# Side-chain swaps in a minibinder against tRNA-uridine aminocarboxypropyltransferase

A helical tryptophan, followed closely by arginine and lysine side chains, is the most distinctive residue of the site considered here. It belongs to a tRNA-uridine aminocarboxypropyltransferase from Burkholderiales, the target of a 64-residue minibinder.

The target sequence, possibly a single domain: MSRHCPRCLRARCLCALALQPPLQHDTELVILQHPLEQFEVKGTARLLALSLNRCRLEVGEVFAPLPNPEQRIEALLYPGGESLLAPDVPAQRLRLYALDGSWRKSRLLLHRNPWLQALPRVHLETLPSSAYTVRKAHAGHQLSTLEACGLALDQLEAAPVFKPALDGVLAGLVQALSRRAPDSNLHGPDSG

The starting binder: MSSRYKMIIVIEDEDGVLYRREVDNPSDEELDRIMEEIFEEFGIDEDAEYFFHDGHWYAKITLR

Here is the predicted structure of the unmutated complex.
Amino acid sequence: MSRHCPRCLRARCLCALALQPPLQHDTELVILQHPLEQFEVKGTARLLALSLNRCRLEVGEVFAPLPNPEQRIEALLYPGGESLLAPDVPAQRLRLYALDGSWRKSRLLLHRNPWLQALPRVHLETLPSSAYTVRKAHAGHQLSTLEACGLALDQLEAAPVFKPALDGVLAGLVQALSRRAPDSNLHGPDSG
Amino acid sequence: MSSRYKMIIVIEDEDGVLYRREVDNPSDEELDRIMEEIFEEFGIDEDAEYFFHDGHWYAKITLR
């Protein structure tokens, strides 16, 4: 008899990897997840949502505009766009959408939901720190939704605490997955 | 107020990077067109991984 945890959807529950108590923040974070990503072994979206006090995960391909009773200004964490979120919007007045999916799936989400396309965008600032100077920009290592949202919250909350704490969650996930089948090809700084 | 933003498109296989392109501040339409052309040019059926790394957004295609 196989059981999946109702919170993290894993056959072997990994909810203990999430931060408890959840990190406190004012920005409302809404993760929009493509249905085919729900059971991705390396996916981080559910652990992210479990680790934050004001985050929810919505699964689908077409979304009605979500209720906005606090009348928050809505923005999308995504490259490009026609406008950027104004820099003076306080975190408590902001709802940030993030997309969880591969390239084709995230583009499909945008195509199927024109109201997302119209939102002002949030772009992550270039980090001047050791992460940028130590690593060349190259493909070979997927940065998770968890990491992108952590950077976004550090920026939007003006508090550099989210990314470091969530990196611990990610490290726990990587370690848990490695115990089943040790990664023979994972190259940290040298991965392309 | 457009931002200055960069998207990095990479195609790789087990031996390394086969193709790399940097696209400065693309519109959504421009990016869709560029990716479609690349998928066609290289005969790609694979999906791309879409992620943020080291200050840039990536679309990475790993060929099998």

All structures and effects on binding come from computer modelling rather than measurement. Each variant is built on the template, the best design so far, and compared with it. Swapped residues always belong to the binder.

## Tryptophan in place of Asp47

This swap replaces a small loop acid with a bulky aromatic residue. The starting design cannot be placed reliably on the target, so its contacts, including those of Asp47, are unknown. Computed binding goes down, and the template stands. Lost charge or added bulk could be responsible.

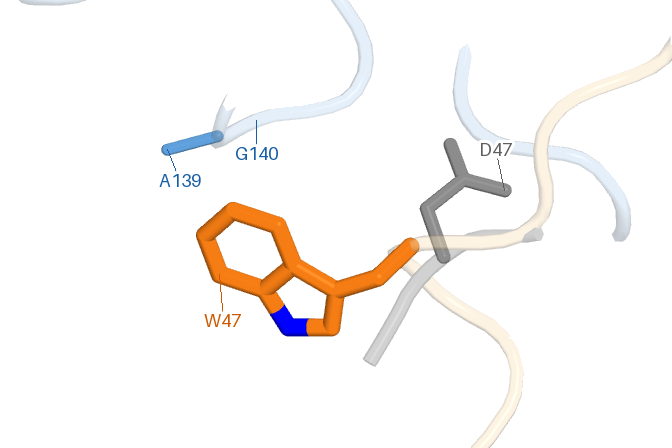
Tryptophan (orange) in place of Asp47 (gray) near target Ala139 and Gly140 (blue), with the old binder laid onto the new pose. The close-ups each come from a single predicted structure, whose polar contacts are dashed; the discussion ignores those that don't recur across predictions.

## Phenylalanine in place of Tyr5

Tyr5, in the first strand, loses its hydroxyl but keeps its ring. The swap is predicted to be tolerated, without a gain, and is not retained. Placement remains uncertain, but the hydroxyl appears dispensable here.

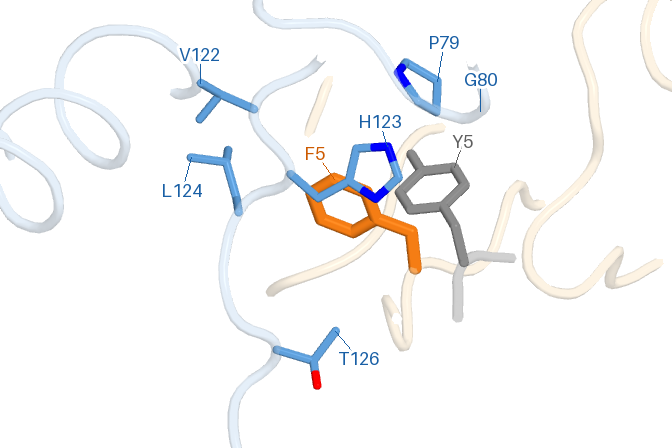
Phenylalanine in place of Tyr5, with target Pro79, Gly80, His123 and Leu124.

## Tyrosine in place of Leu31, tryptophans in place of Ile44 and Asp47

Aromatic side chains enter one helix position and two loop positions. The variant ranks lower and is discarded. Tryptophan at position 47 is already unfavorable alone, so the effects of its companions are unclear.

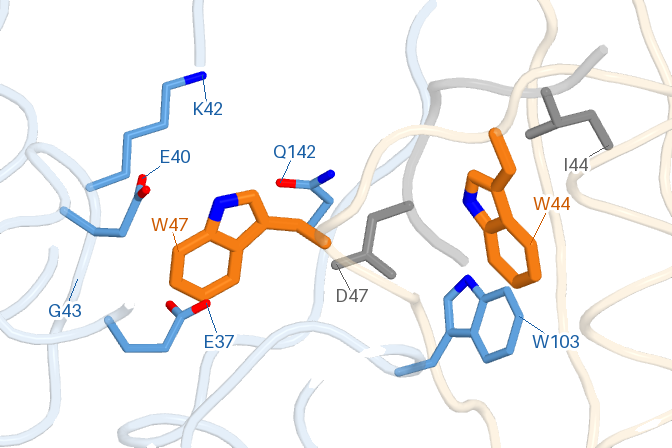
Tryptophans in place of Ile44 and Asp47, with target Glu37, Trp103 and Gln142 and the old binder overlaid on the new pose.

## Valine in place of Ile11

Ile11, in the first strand, is shortened by one carbon. Computed binding is essentially unchanged, and the template is kept. The valine makes no lasting contact with the target, and both residues suit a strand, which may explain the indifference.

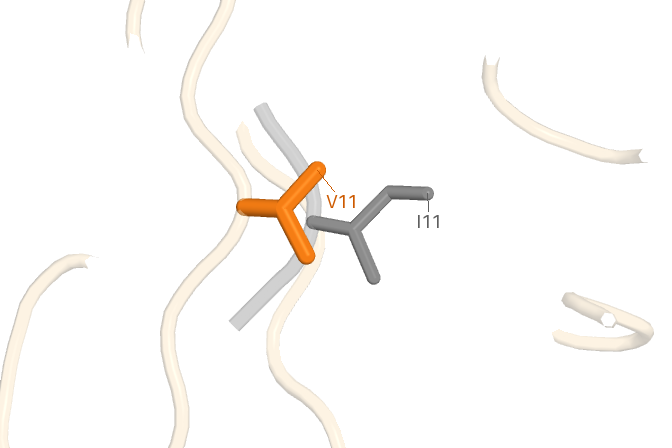
Valine in place of Ile11, with no target residue near enough to draw.

## Tyrosine in place of Asp45, glutamines in place of Asp47 and Lys60

Two loop acids and a lysine in the fourth strand become neutral. The combination is predicted to be damaging and is dropped. The loop may need its negative charge, although no dependable pose shows this.

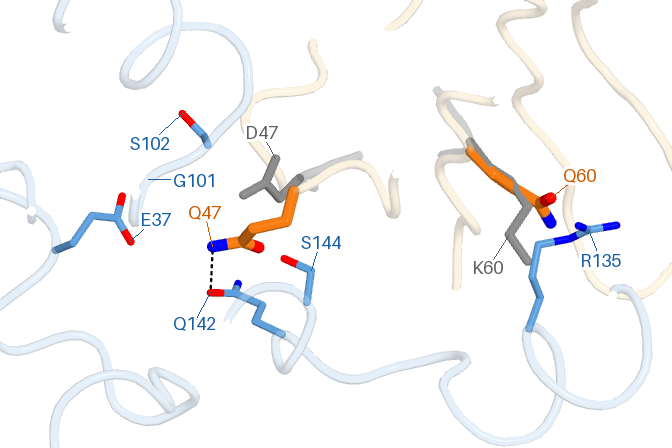
Glutamines in place of Asp47 and Lys60, with target Ser102, Arg135 and Gln142 and the old binder superposed on the new pose.

## Asparagine in place of Asp54

A carboxylate in the loop between the third and fourth strands becomes an amide of similar size. The variant ranks about level with the template, which stays. Charge at this position seems to matter little.

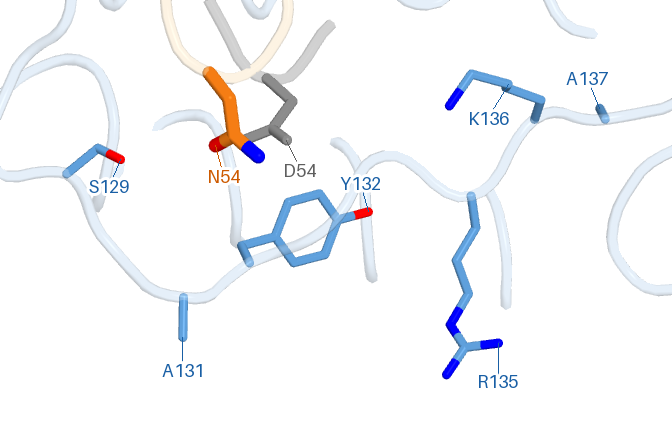
Asparagine in place of Asp54, near target Tyr132, Arg135 and Lys136.

## Arginine in place of Asp28, alanine in place of Ile44, leucine in place of Gly55

These swaps reverse a helix charge, trim one loop residue and enlarge another. Computed binding falls, and none is kept. Charge reversal, lost packing and reduced loop flexibility are all possible causes.

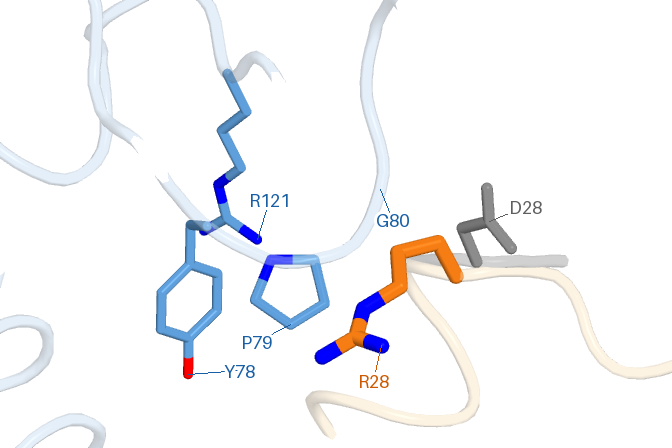
Arginine in place of Asp28, with target Tyr78, Pro79 and Arg121 and the old binder laid onto the new pose.

## Methionine in place of Leu31, serine in place of Phe51, isoleucine in place of Phe52

The third strand loses neighboring aromatic rings, while the helix takes a more flexible side chain. This variant ranks below the template and is set aside. Loss of hydrophobic surface is a plausible reason, though no contacts can be assigned.

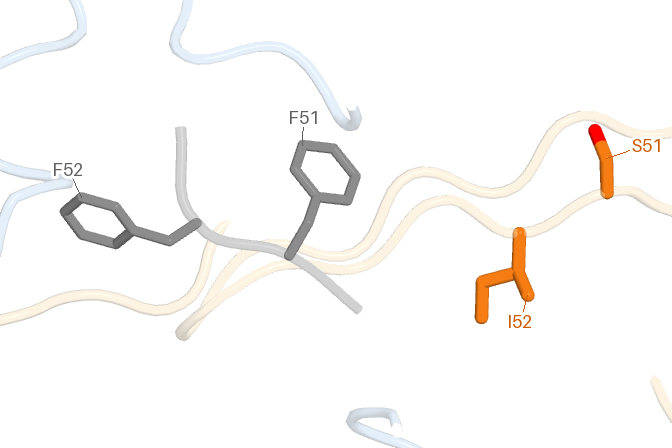
Serine and isoleucine in place of Phe51 and Phe52, with the old binder overlaid on the new pose and no target residue within drawing range.

## Histidine in place of Tyr50, tryptophans in place of His53 and Asp54

The third strand receives one smaller ring and one larger, and the adjoining loop gains an indole. Together the swaps are predicted to be tolerated, leaving the template unchanged. Their individual effects may be small or may cancel.

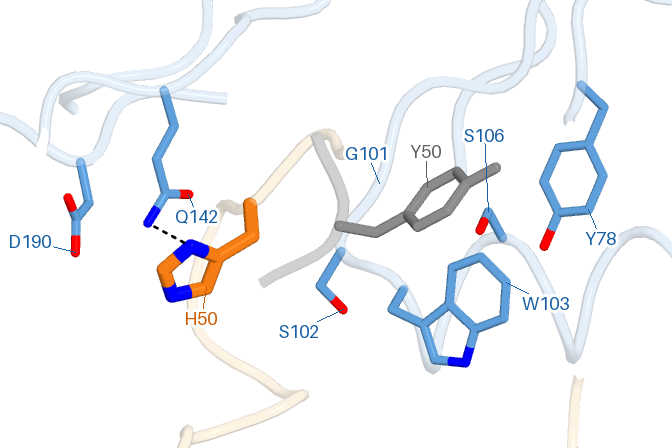
Histidine in place of Tyr50, among target Tyr78, Ser102, Trp103 and Ser106.

## Isoleucine in place of Tyr5

Here the first-strand tyrosine gives way to a branched aliphatic residue. Computed binding drops, so tyrosine remains. Since phenylalanine is tolerated, the position probably prefers a flat ring to hydrophobicity alone.

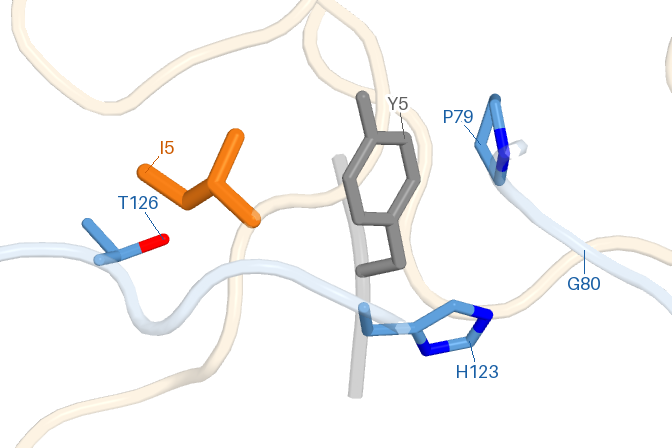
Isoleucine in place of Tyr5, with target Pro79, Gly80, His123 and Thr126.

## Histidine in place of Pro26, aspartate in place of Ile44, leucine in place of Phe51

One loop loses a rigid proline, another gains a charge, and the third strand loses a ring. The set is predicted to be damaging and is not adopted. Earlier variants altering Ile44 or Phe51 also rank lower, but none isolates either position.

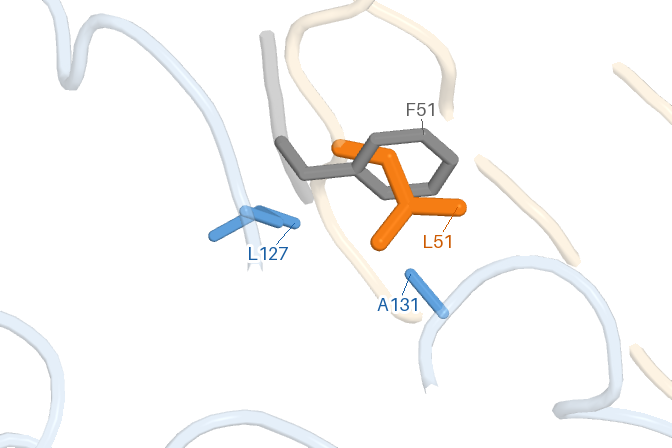
Leucine in place of Phe51, with target Leu127 and Ala131 and the old binder superposed on the new pose.

## Asparagine in place of Arg20, glutamate in place of Asp47, tryptophan in place of Phe52

The second strand loses a positive charge, the loop acid lengthens, and a third-strand ring grows. The variant ranks lower, and the starting design remains the template. With neither pose reliable, contacts offer no explanation.

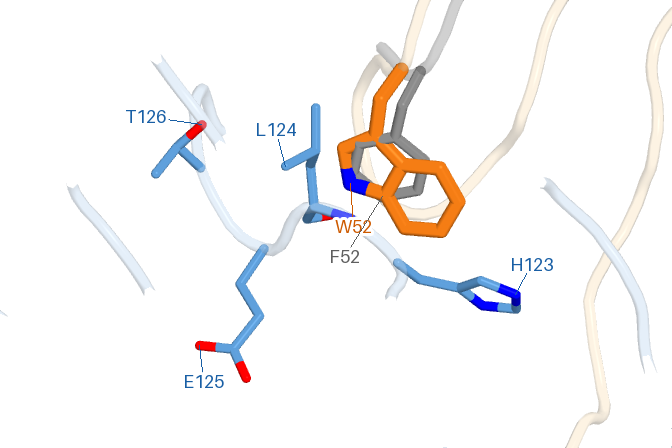
Tryptophan in place of Phe52, with target His123 to Thr126 and the old binder laid onto the new pose.

## Glutamate in place of Phe39, glutamine in place of Glu46, leucine in place of Ala59

A helix aromatic becomes acidic, a loop acid becomes neutral, and a fourth-strand alanine grows, all at positions without known partners. Computed binding goes up sharply, and this variant becomes the template.

The binder now has a well-defined pose. Its Glu39 forms a salt bridge with target Arg104, and its Leu59 rests against target Trp103, while Gln46 has no persistent partner on the target. Charge pairing beside a hydrophobic contact plausibly settles the binder, but no single swap can be credited.

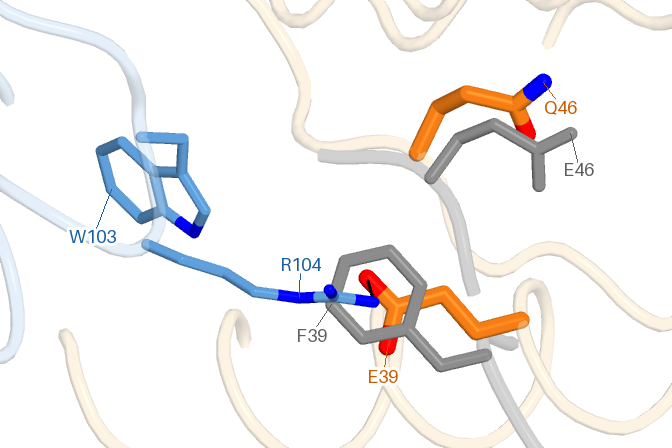
Glutamate in place of Phe39 and glutamine in place of Glu46, with target Trp103 and Arg104.

## Leucine in place of Phe42

Phe42, a helix residue without sustained target contact, is exchanged for a smaller hydrophobic side chain. The swap is predicted to be advantageous and joins the template. Leucine makes no stable contact either, so the interface does not explain the gain. Better helix formation or internal packing is a possibility.

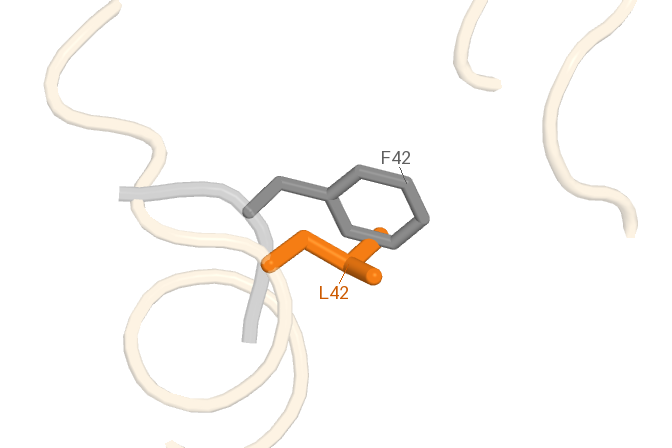
Leucine in place of Phe42, with no target residue close enough to show.

## Glutamate in place of Asp32, alanine in place of Glu39, leucine in place of Tyr50

In the template's helix, Asp32 and Glu39 form salt bridges with target Arg107 and Arg104, respectively. Tyr50, in the third strand, lies against target Tyr78, Pro79, Ser102, Trp103 and Ser106. With all three swapped, computed binding holds about steady, and the template is retained.

Glu32 keeps the bridge to Arg107, presses against that residue and Trp103, and hydrogen-bonds to target His111. Binder Met35 also comes to touch Trp103. However, Ala39 loses the bridge to Arg104, and Leu50 no longer reaches the serines. The gains may offset the losses, or the lost contacts may contribute little.

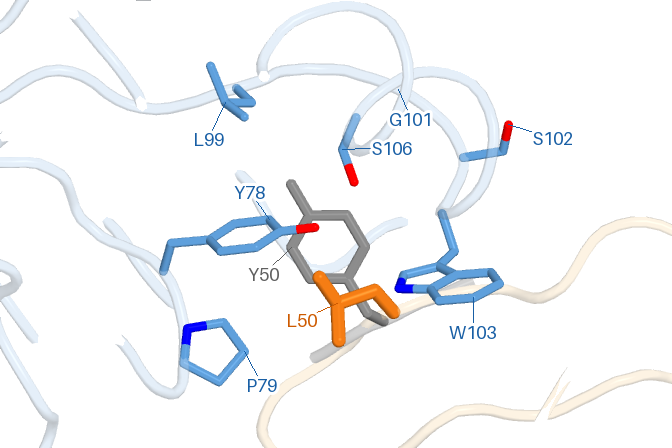
Leucine in place of Tyr50, with target Tyr78, Pro79, Ser102, Trp103 and Ser106.

## The resulting design and what the target favors

The best design carries glutamate in place of Phe39, leucine in place of Phe42, glutamine in place of Glu46 and leucine in place of Ala59. It ranks far higher than the start, and its interface is modelled with confidence.

Its sequence: MSSRYKMIIVIEDEDGVLYRREVDNPSDEELDRIMEEIEEELGIDQDAEYFFHDGHWYLKITLR

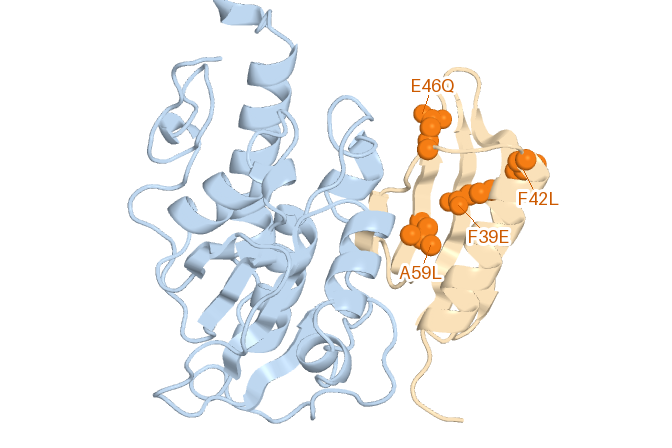
The final complex, with the target pale blue, the binder pale orange and side chains that differ from the start as orange spheres.

The predictions favor hydrophobic side chains around target Trp103, supplied here by binder Leu31, Tyr50 and Leu59, alongside a backbone hydrogen bond from Ala48. Binder Tyr5, Met7, Tyr50 and Trp57 cover the target loop around Pro79. Binder Phe51 meets target Leu143, while Phe52 meets target Leu124 and Leu151.

They also favor acids facing the target's arginines: binder Asp28 pairs with Arg107 and Arg121, Asp32 with Arg107, and Glu39 and Asp45 with Arg104. Binder Asp47 hydrogen-bonds to target Ser102 and the Arg104 backbone. Positions 32, 39 and 50 allow some latitude when changed together, and leucine is preferred to phenylalanine at position 42 despite lacking a target partner.

The predictions argue most directly against tryptophan at position 47 and isoleucine at position 5. Reversing the charge of Asp28 or replacing Ile44, Asp45, Phe51 or Phe52 is suspect only from combined swaps. Overall, the favored binder offers aromatic and aliphatic side chains to target Trp103 and Pro79, bordered by acids that meet the nearby arginines.